# Side-chain swaps in a minibinder against a SprT-like protein

The target was a SprT-like domain-containing protein from Desulfuromonas sp.

Target sequence: MIVQLLARNAKNAQSLGKKIMNVAQLVCKLNLQSRVESALAANGKSGLPARAAALPVHRSHALKRLGSYVARGEEPVAIRLQFAVEEEVLIDTFLHELAHCLDHLLNQPGKRYRSAHGRGWKHWAESFGIDPVRCGESATLKRLHAERLKVVAVCKRCGFELKRLKRLPRNRRYLHPKCGGRLVPVREC

Starting binder: MTEEEEEERIRRVFERFRRENPDEDDYEPVVEASHGGDDDDIYIDFYSKRTGRLLRRERVPSN

Structure prediction before any mutation:
Amino acid sequence: MIVQLLARNAKNAQSLGKKIMNVAQLVCKLNLQSRVESALAANGKSGLPARAAALPVHRSHALKRLGSYVARGEEPVAIRLQFAVEEEVLIDTFLHELAHCLDHLLNQPGKRYRSAHGRGWKHWAESFGIDPVRCGESATLKRLHAERLKVVAVCKRCGFELKRLKRLPRNRRYLHPKCGGRLVPVREC
Amino acid sequence: MTEEEEEERIRRVFERFRRENPDEDDYEPVVEASHGGDDDDIYIDFYSKRTGRLLRRERVPSN
Repeated sequence: MIVQLLARNAKNAQSLGKKIMNVAQLVCKLNLQSRVESALAANGKSGLPARAAALPVHRSHALKRLGSYVARGEEPVAIRLQFAVEEEVLIDTFLHELAHCLDHLLNQPGKRYRSAHGRGWKHWAESFGIDPVRCGESATLKRLHAERLKVVAVCKRCGFELKRLKRLPRNRRYLHPKCGGRLVPVREC
Repeated sequence: MTEEEEEERIRRVFERFRRENPDEDDYEPVVEASHGGDDDDIYIDFYSKRTGRLLRRERVPSN
């Protein structure tokens, strides 16, 4: 429900894709069953919590973000993933988001998700055998993002070109941090 | 940013929302923990349960 609300507010920017899958289905599709079962067993769990296994996975079309975990109040809502990346990046991102879900359900039961990158999350990431680095990268996605950038402002003092996906708001002033010159928006007629 | 710093920043976001919206008793927070690119931030959206409208979006930066 809340994911659908966010999608409506973004109009058609965040299509959910043609097929909704859940965590259990994606574990199977990515051949991660043994890896996930080993992490759960190492933590005294016989299987994924039912709510984690059934959690929706939505296709993201983001050009910078690799994925996210979404919670409403005390409830998991969804995992979002950019699938247009290298398979190893997709797997690492998926396990990163699943670690958030397990940390929330098992280390913060019945509570609002209040600590995303603490010891609980890091423990689950390490149990899955992924680097508990908050930042991840995809060369493929960086290339797609770079293809979409355009010059939106130019520094009057040094000529620095600010590149973005979207135009800057017109009613604000912007400064080039390194030289202090004014960034003047580019007009596109 | 440390674990304690992240928790404190999230707590401050909720406190600020309640302070600035004292008449909004029935709201629903949605937390999104983002990963990848320059966007490893946490987003907190506050929705009115009464109207379903987005009342506030806050970003907890990773840096």

All structures and outcomes came from comparing computed models, and none was measured.

## p.Phe14Trp

With p.Phe14Trp, the binder was predicted to hold the target less firmly. Both rings packed against target Arg112 from the binder's first helix, so the extra bulk found no new partner. Elsewhere, binder Asp39 lost its salt bridge to target Arg65, while binder Tyr43 gained a hydrogen bond to it.

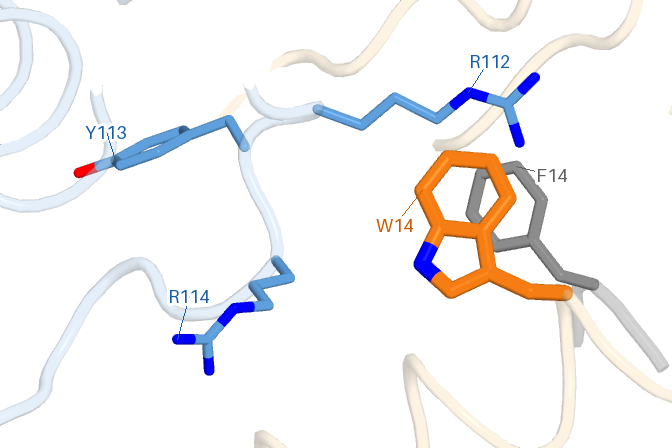
The p.Phe14Trp swap near target Arg112, with the old side chain gray, the new one orange and target residues blue. Only one of the repeated predictions is pictured each time, with dashes for its possible hydrogen bonds; the text counts only contacts that most of the models share.

## p.His35Gln

Once p.His35Gln was in the sequence, predicted affinity was far lower. On the binder's first strand, histidine had packed against target Leu66, His96 and Cys135 and hydrogen-bonded to His96 and the Arg134 backbone. Glutamine kept the backbone pairing and touched target His96 and Glu97, but lost both side-chain hydrogen bonds. Its flexible amide probably replaced the ring poorly.

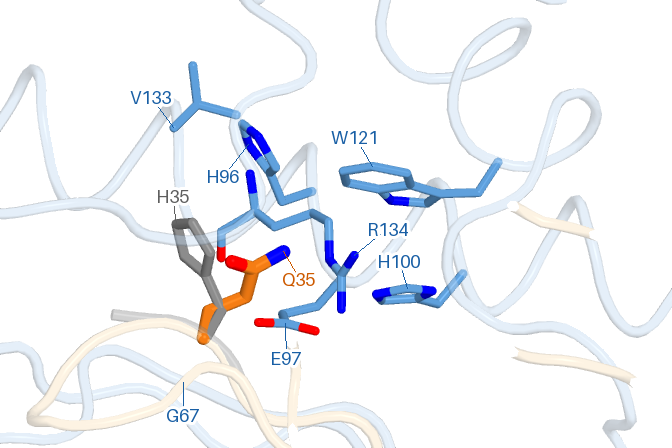
The p.His35Gln swap beside target His96, Glu97 and Arg134.

## p.Val31Leu and p.Glu32Arg

The mutant combining p.Val31Leu and p.Glu32Arg was predicted to be about as good as the starting design, which was retained. In the first strand, leucine added packing against target Tyr113, while arginine gave up glutamate's salt bridges to target Arg65 and Arg80. A gain may have offset a loss, but the swaps were not tested separately.

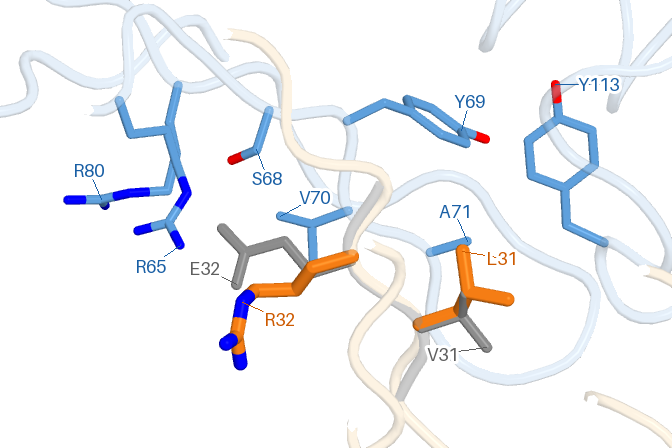
The p.Val31Leu and p.Glu32Arg swaps with target Arg65, Arg80 and Tyr113.

## p.Gly36Tyr

With p.Gly36Tyr, the modelled hold on the target weakened. Glycine, at the end of the first strand, had only grazed the target. Tyrosine packed against target Lys64 and Arg65, but binder Glu6 and Asp39 lost salt bridges, suggesting that the ring disturbed its surroundings.

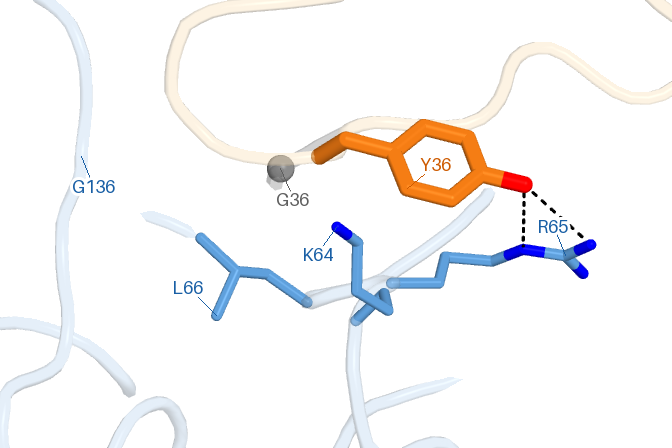
The p.Gly36Tyr swap beside target Lys64 and Arg65.

## p.Val31Ile

Once p.Val31Ile was present, predicted affinity was higher, and this mutant became the best design so far. Isoleucine kept valine's backbone hydrogen bond to target Ala71 and added packing against target Arg112 and Tyr113. It probably offered extra reach while preserving the beta-branching that suits a strand.

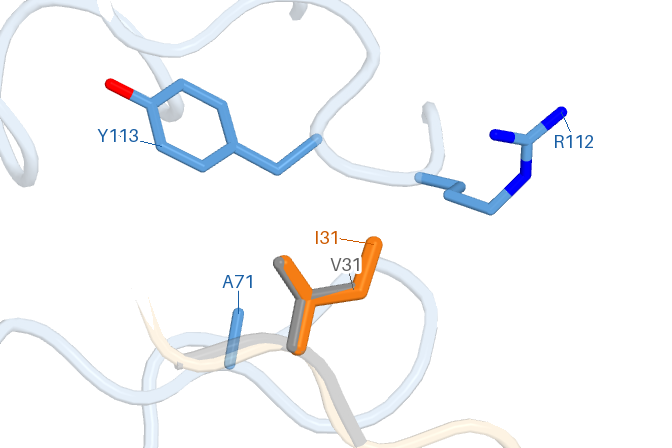
The p.Val31Ile swap with target Ala71, Arg112 and Tyr113.

## p.Ile31Asn and p.His35Asn

Together, p.Ile31Asn and p.His35Asn were predicted to be far worse than the best design so far. Two side chains that had packed against the target became short amides. The mutant could not be placed reliably on the target, so its contacts and each swap's share of the loss remained unknown.

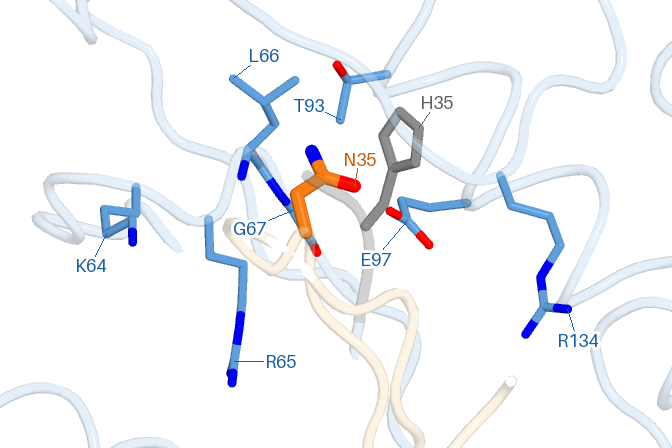
The p.His35Asn swap, overlaid on the earlier design's pose, near target Leu66, Thr93 and Arg134.

## p.Ser62Ile

With p.Ser62Ile, the binder was expected to grip less firmly. Near the binder's C-terminus, a backbone hydrogen bond to target Arg134 gave way to packing against His117 and Arg134. Binder Glu6 and Ile42 each lost a contact with these residues, so isoleucine may have competed with them.

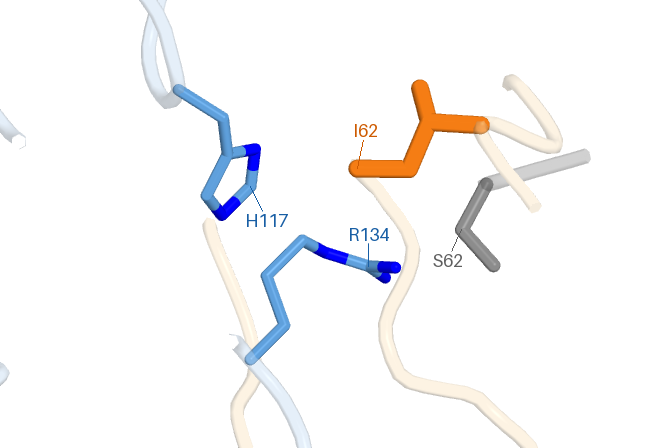
The p.Ser62Ile swap beside target His117 and Arg134.

## p.Ile31Tyr

Once p.Ile31Tyr was introduced, computed affinity fell. Tyrosine packed against target Ala71, Tyr113 and Ala116 and hydrogen-bonded to the Ala116 backbone, but lost touch with Arg112. Binder Arg57 also approached target Arg65, a possible repulsion. The added contacts apparently did not compensate.

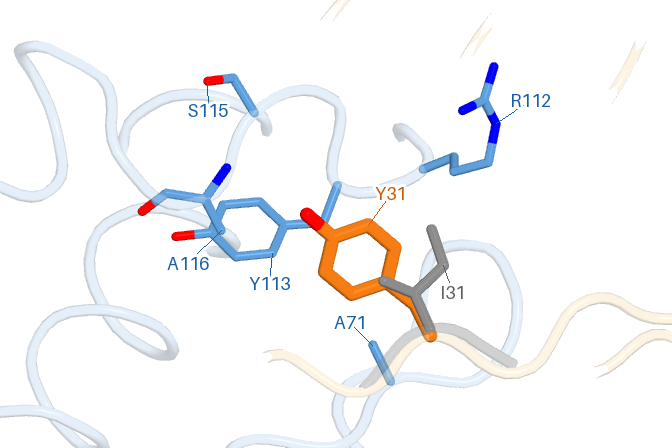
The p.Ile31Tyr swap with target Ala71, Arg112, Tyr113 and Ala116.

## p.Pro29Ala and p.Asp40Asn

The pair p.Pro29Ala and p.Asp40Asn was predicted to improve on the best design so far, and both were carried forward. In the first strand, alanine kept proline's backbone hydrogen bond to target Gly73. In the following loop, asparagine packed against target Cys135, whereas aspartate had touched Arg134. Binder Asp39 regained its salt bridge to target Arg65, although binder Asp38 lost one to target Lys64. Neither swap could be credited alone.

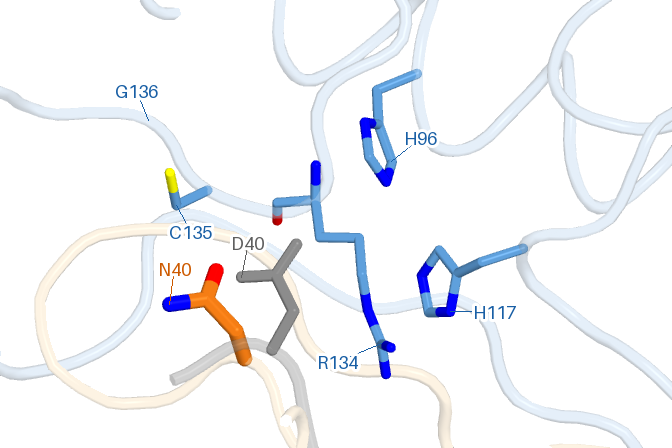
The p.Asp40Asn swap near target Arg134 and Cys135.

## p.Glu6Gln

With p.Glu6Gln, the predicted hold was looser. From the first helix, glutamate had hydrogen-bonded to target Ala116 and His117 and formed a salt bridge with Arg134. Glutamine kept only the bond to the Ala116 backbone. Since the two are similar in size, the charged carboxylate probably mattered.

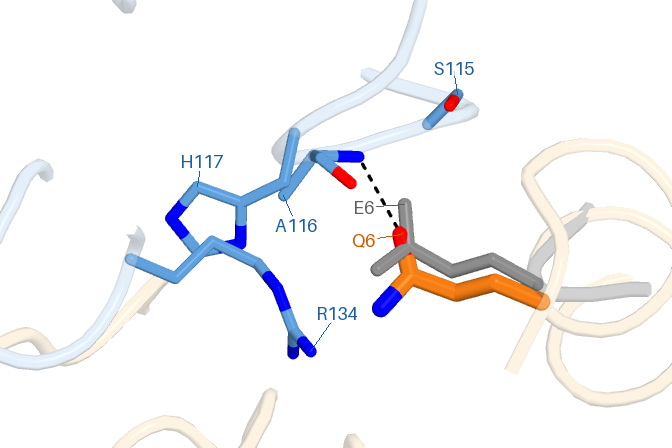
The p.Glu6Gln swap with target Ala116, His117 and Arg134.

## p.Met1Trp

Once p.Met1Trp was in place, predicted affinity was lower. The N-terminal methionine had only brushed target Arg134, and tryptophan found no lasting partner. The contacts did not explain the decline.

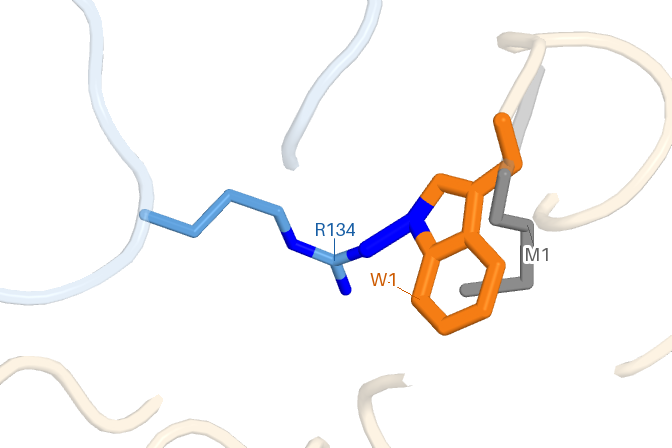
The p.Met1Trp swap near target Arg134.

## p.Gly37Leu

The p.Gly37Leu mutant was predicted to be better and became the best design so far. Glycine had offered only a backbone hydrogen bond to target Gly136. From the same loop position, leucine packed against target Lys64, Leu66, Glu137, Ser138, Leu141 and Lys142 and bonded to the Lys64 backbone, while binder Gly36 took over the Gly136 bond. Covering this partly hydrophobic patch probably outweighed the polar contacts lost at target Arg65.

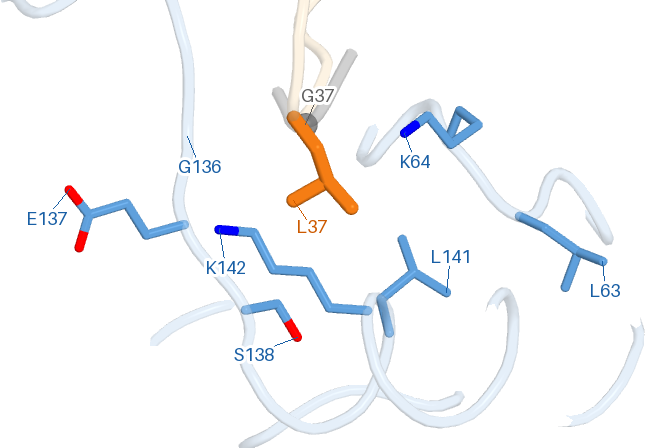
The p.Gly37Leu swap among target Lys64, Glu137, Ser138, Leu141 and Lys142.

## p.Ser34Pro

With p.Ser34Pro, the binder was predicted to hold the target far less firmly. Both residues packed against target Arg65, but neighboring binder His35 lost its hydrogen bond to target His96. Proline restricts the backbone and lacks an amide hydrogen, so it probably strained the strand that paired with the target.

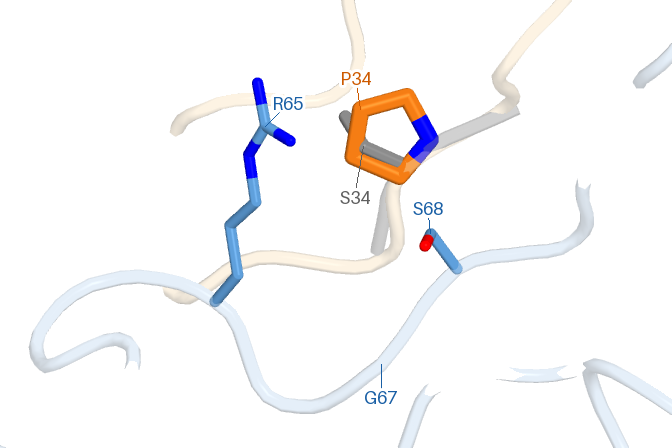
The p.Ser34Pro swap beside target Arg65, Gly67 and Ser68.

## p.Leu37Gly and p.Asn40Asp

Once p.Leu37Gly and p.Asn40Asp restored the starting loop sequence, expected affinity dropped. Leucine's packing vanished, as did the bond between binder Gly36 and target Gly136. Binder residue 40 made only marginal contact in either form. The result fitted leucine's earlier benefit, although aspartate's share was not isolated.

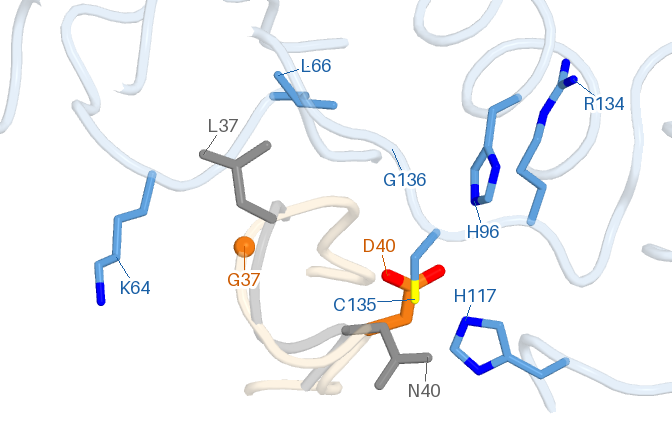
The p.Leu37Gly and p.Asn40Asp swaps near target Lys64, Leu66, His117 and Gly136.

## p.Glu28Asp and p.His35Gly

Against the best design so far, p.Glu28Asp with p.His35Gly was predicted to be far worse. In the first strand, aspartate preserved the salt bridge to target Arg72. Glycine kept the backbone pairing but lost all packing against target Leu66, Thr93, His96 and Cys135. Given the earlier glutamine mutant, the missing histidine was the likelier cause, though not a proven one.

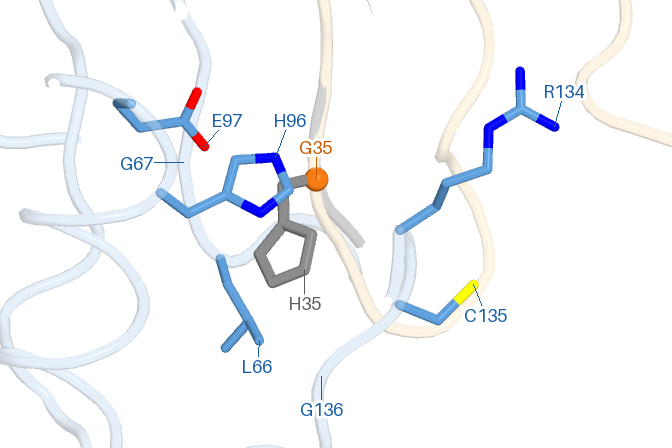
The p.His35Gly swap with target Leu66, His96 and Cys135.

## p.Glu3Phe

With p.Glu3Phe, the modelled grip weakened. Phenylalanine still packed against target Gly118 from the first helix, but lost glutamate's salt bridge and hydrogen bond to target Arg119. A nonpolar ring could supply neither, which probably explained the decline.

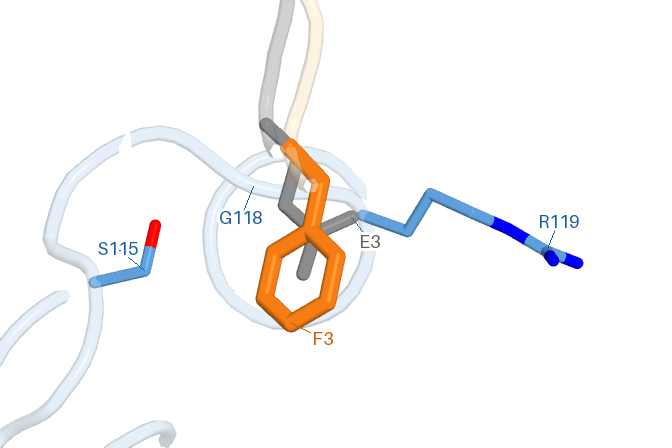
The p.Glu3Phe swap beside target Gly118 and Arg119.

## p.Glu6Arg

Once p.Glu6Arg was in the sequence, predicted affinity was lower. Glutamate's hydrogen bonds to target Ser115, Ala116 and His117 disappeared, and arginine placed a positive charge near target Arg134. As with glutamine, losing the carboxylate appeared costly, perhaps compounded here by repulsion.

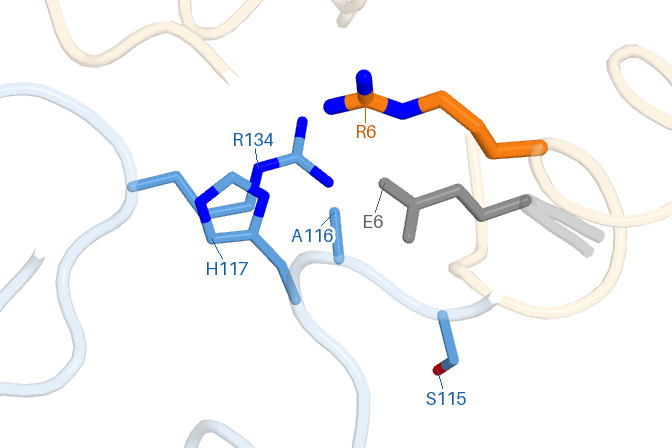
The p.Glu6Arg swap with target Ser115, Ala116, His117 and Arg134.

## The best design overall

The best design carried p.Pro29Ala, p.Val31Ile, p.Gly37Leu and p.Asp40Asn. It was predicted to bind far better than the starting design, with a confidently modelled interface.

Final binder: MTEEEEEERIRRVFERFRRENPDEDDYEAVIEASHGLDDNDIYIDFYSKRTGRLLRRERVPSN

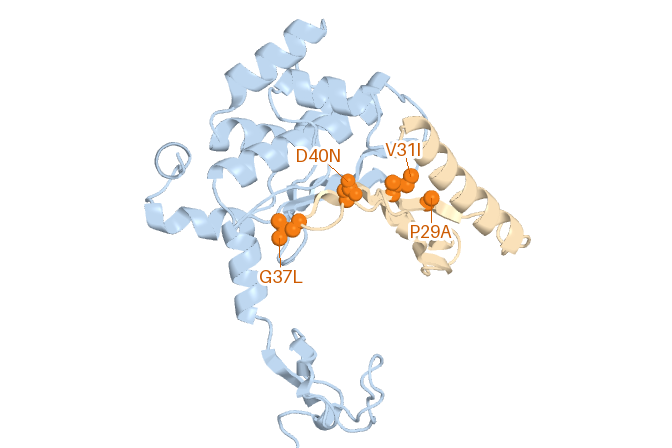
The final complex, with the target pale blue, the binder pale orange and side chains that differ from the start as orange spheres.

## What the target wanted from a binder

The predictions favored an intact first binder strand, paired through its backbone with the target between Leu66 and Gly73. Binder His35 appeared central, with its ring against target Leu66, Thr93, His96 and Cys135: every mutant lacking it fared far worse. Binder position 37 favored leucine over glycine for the patch around target Leu66 and Leu141. Position 31 favored isoleucine over valine or tyrosine, although its side-chain packing did not persist in the final model.

In the binder's first helix, the models favored glutamate at position 3, facing target Arg119, and at position 6, facing target Ser115 to His117. Binder Glu28 and Glu32 also met target arginines, but their importance was not isolated.

The predictions argued against proline at binder position 34, removing the acid at 3 or 6, and added bulk at 1, 14, 36 or 62. New contacts did not reliably help, especially when established ones were lost.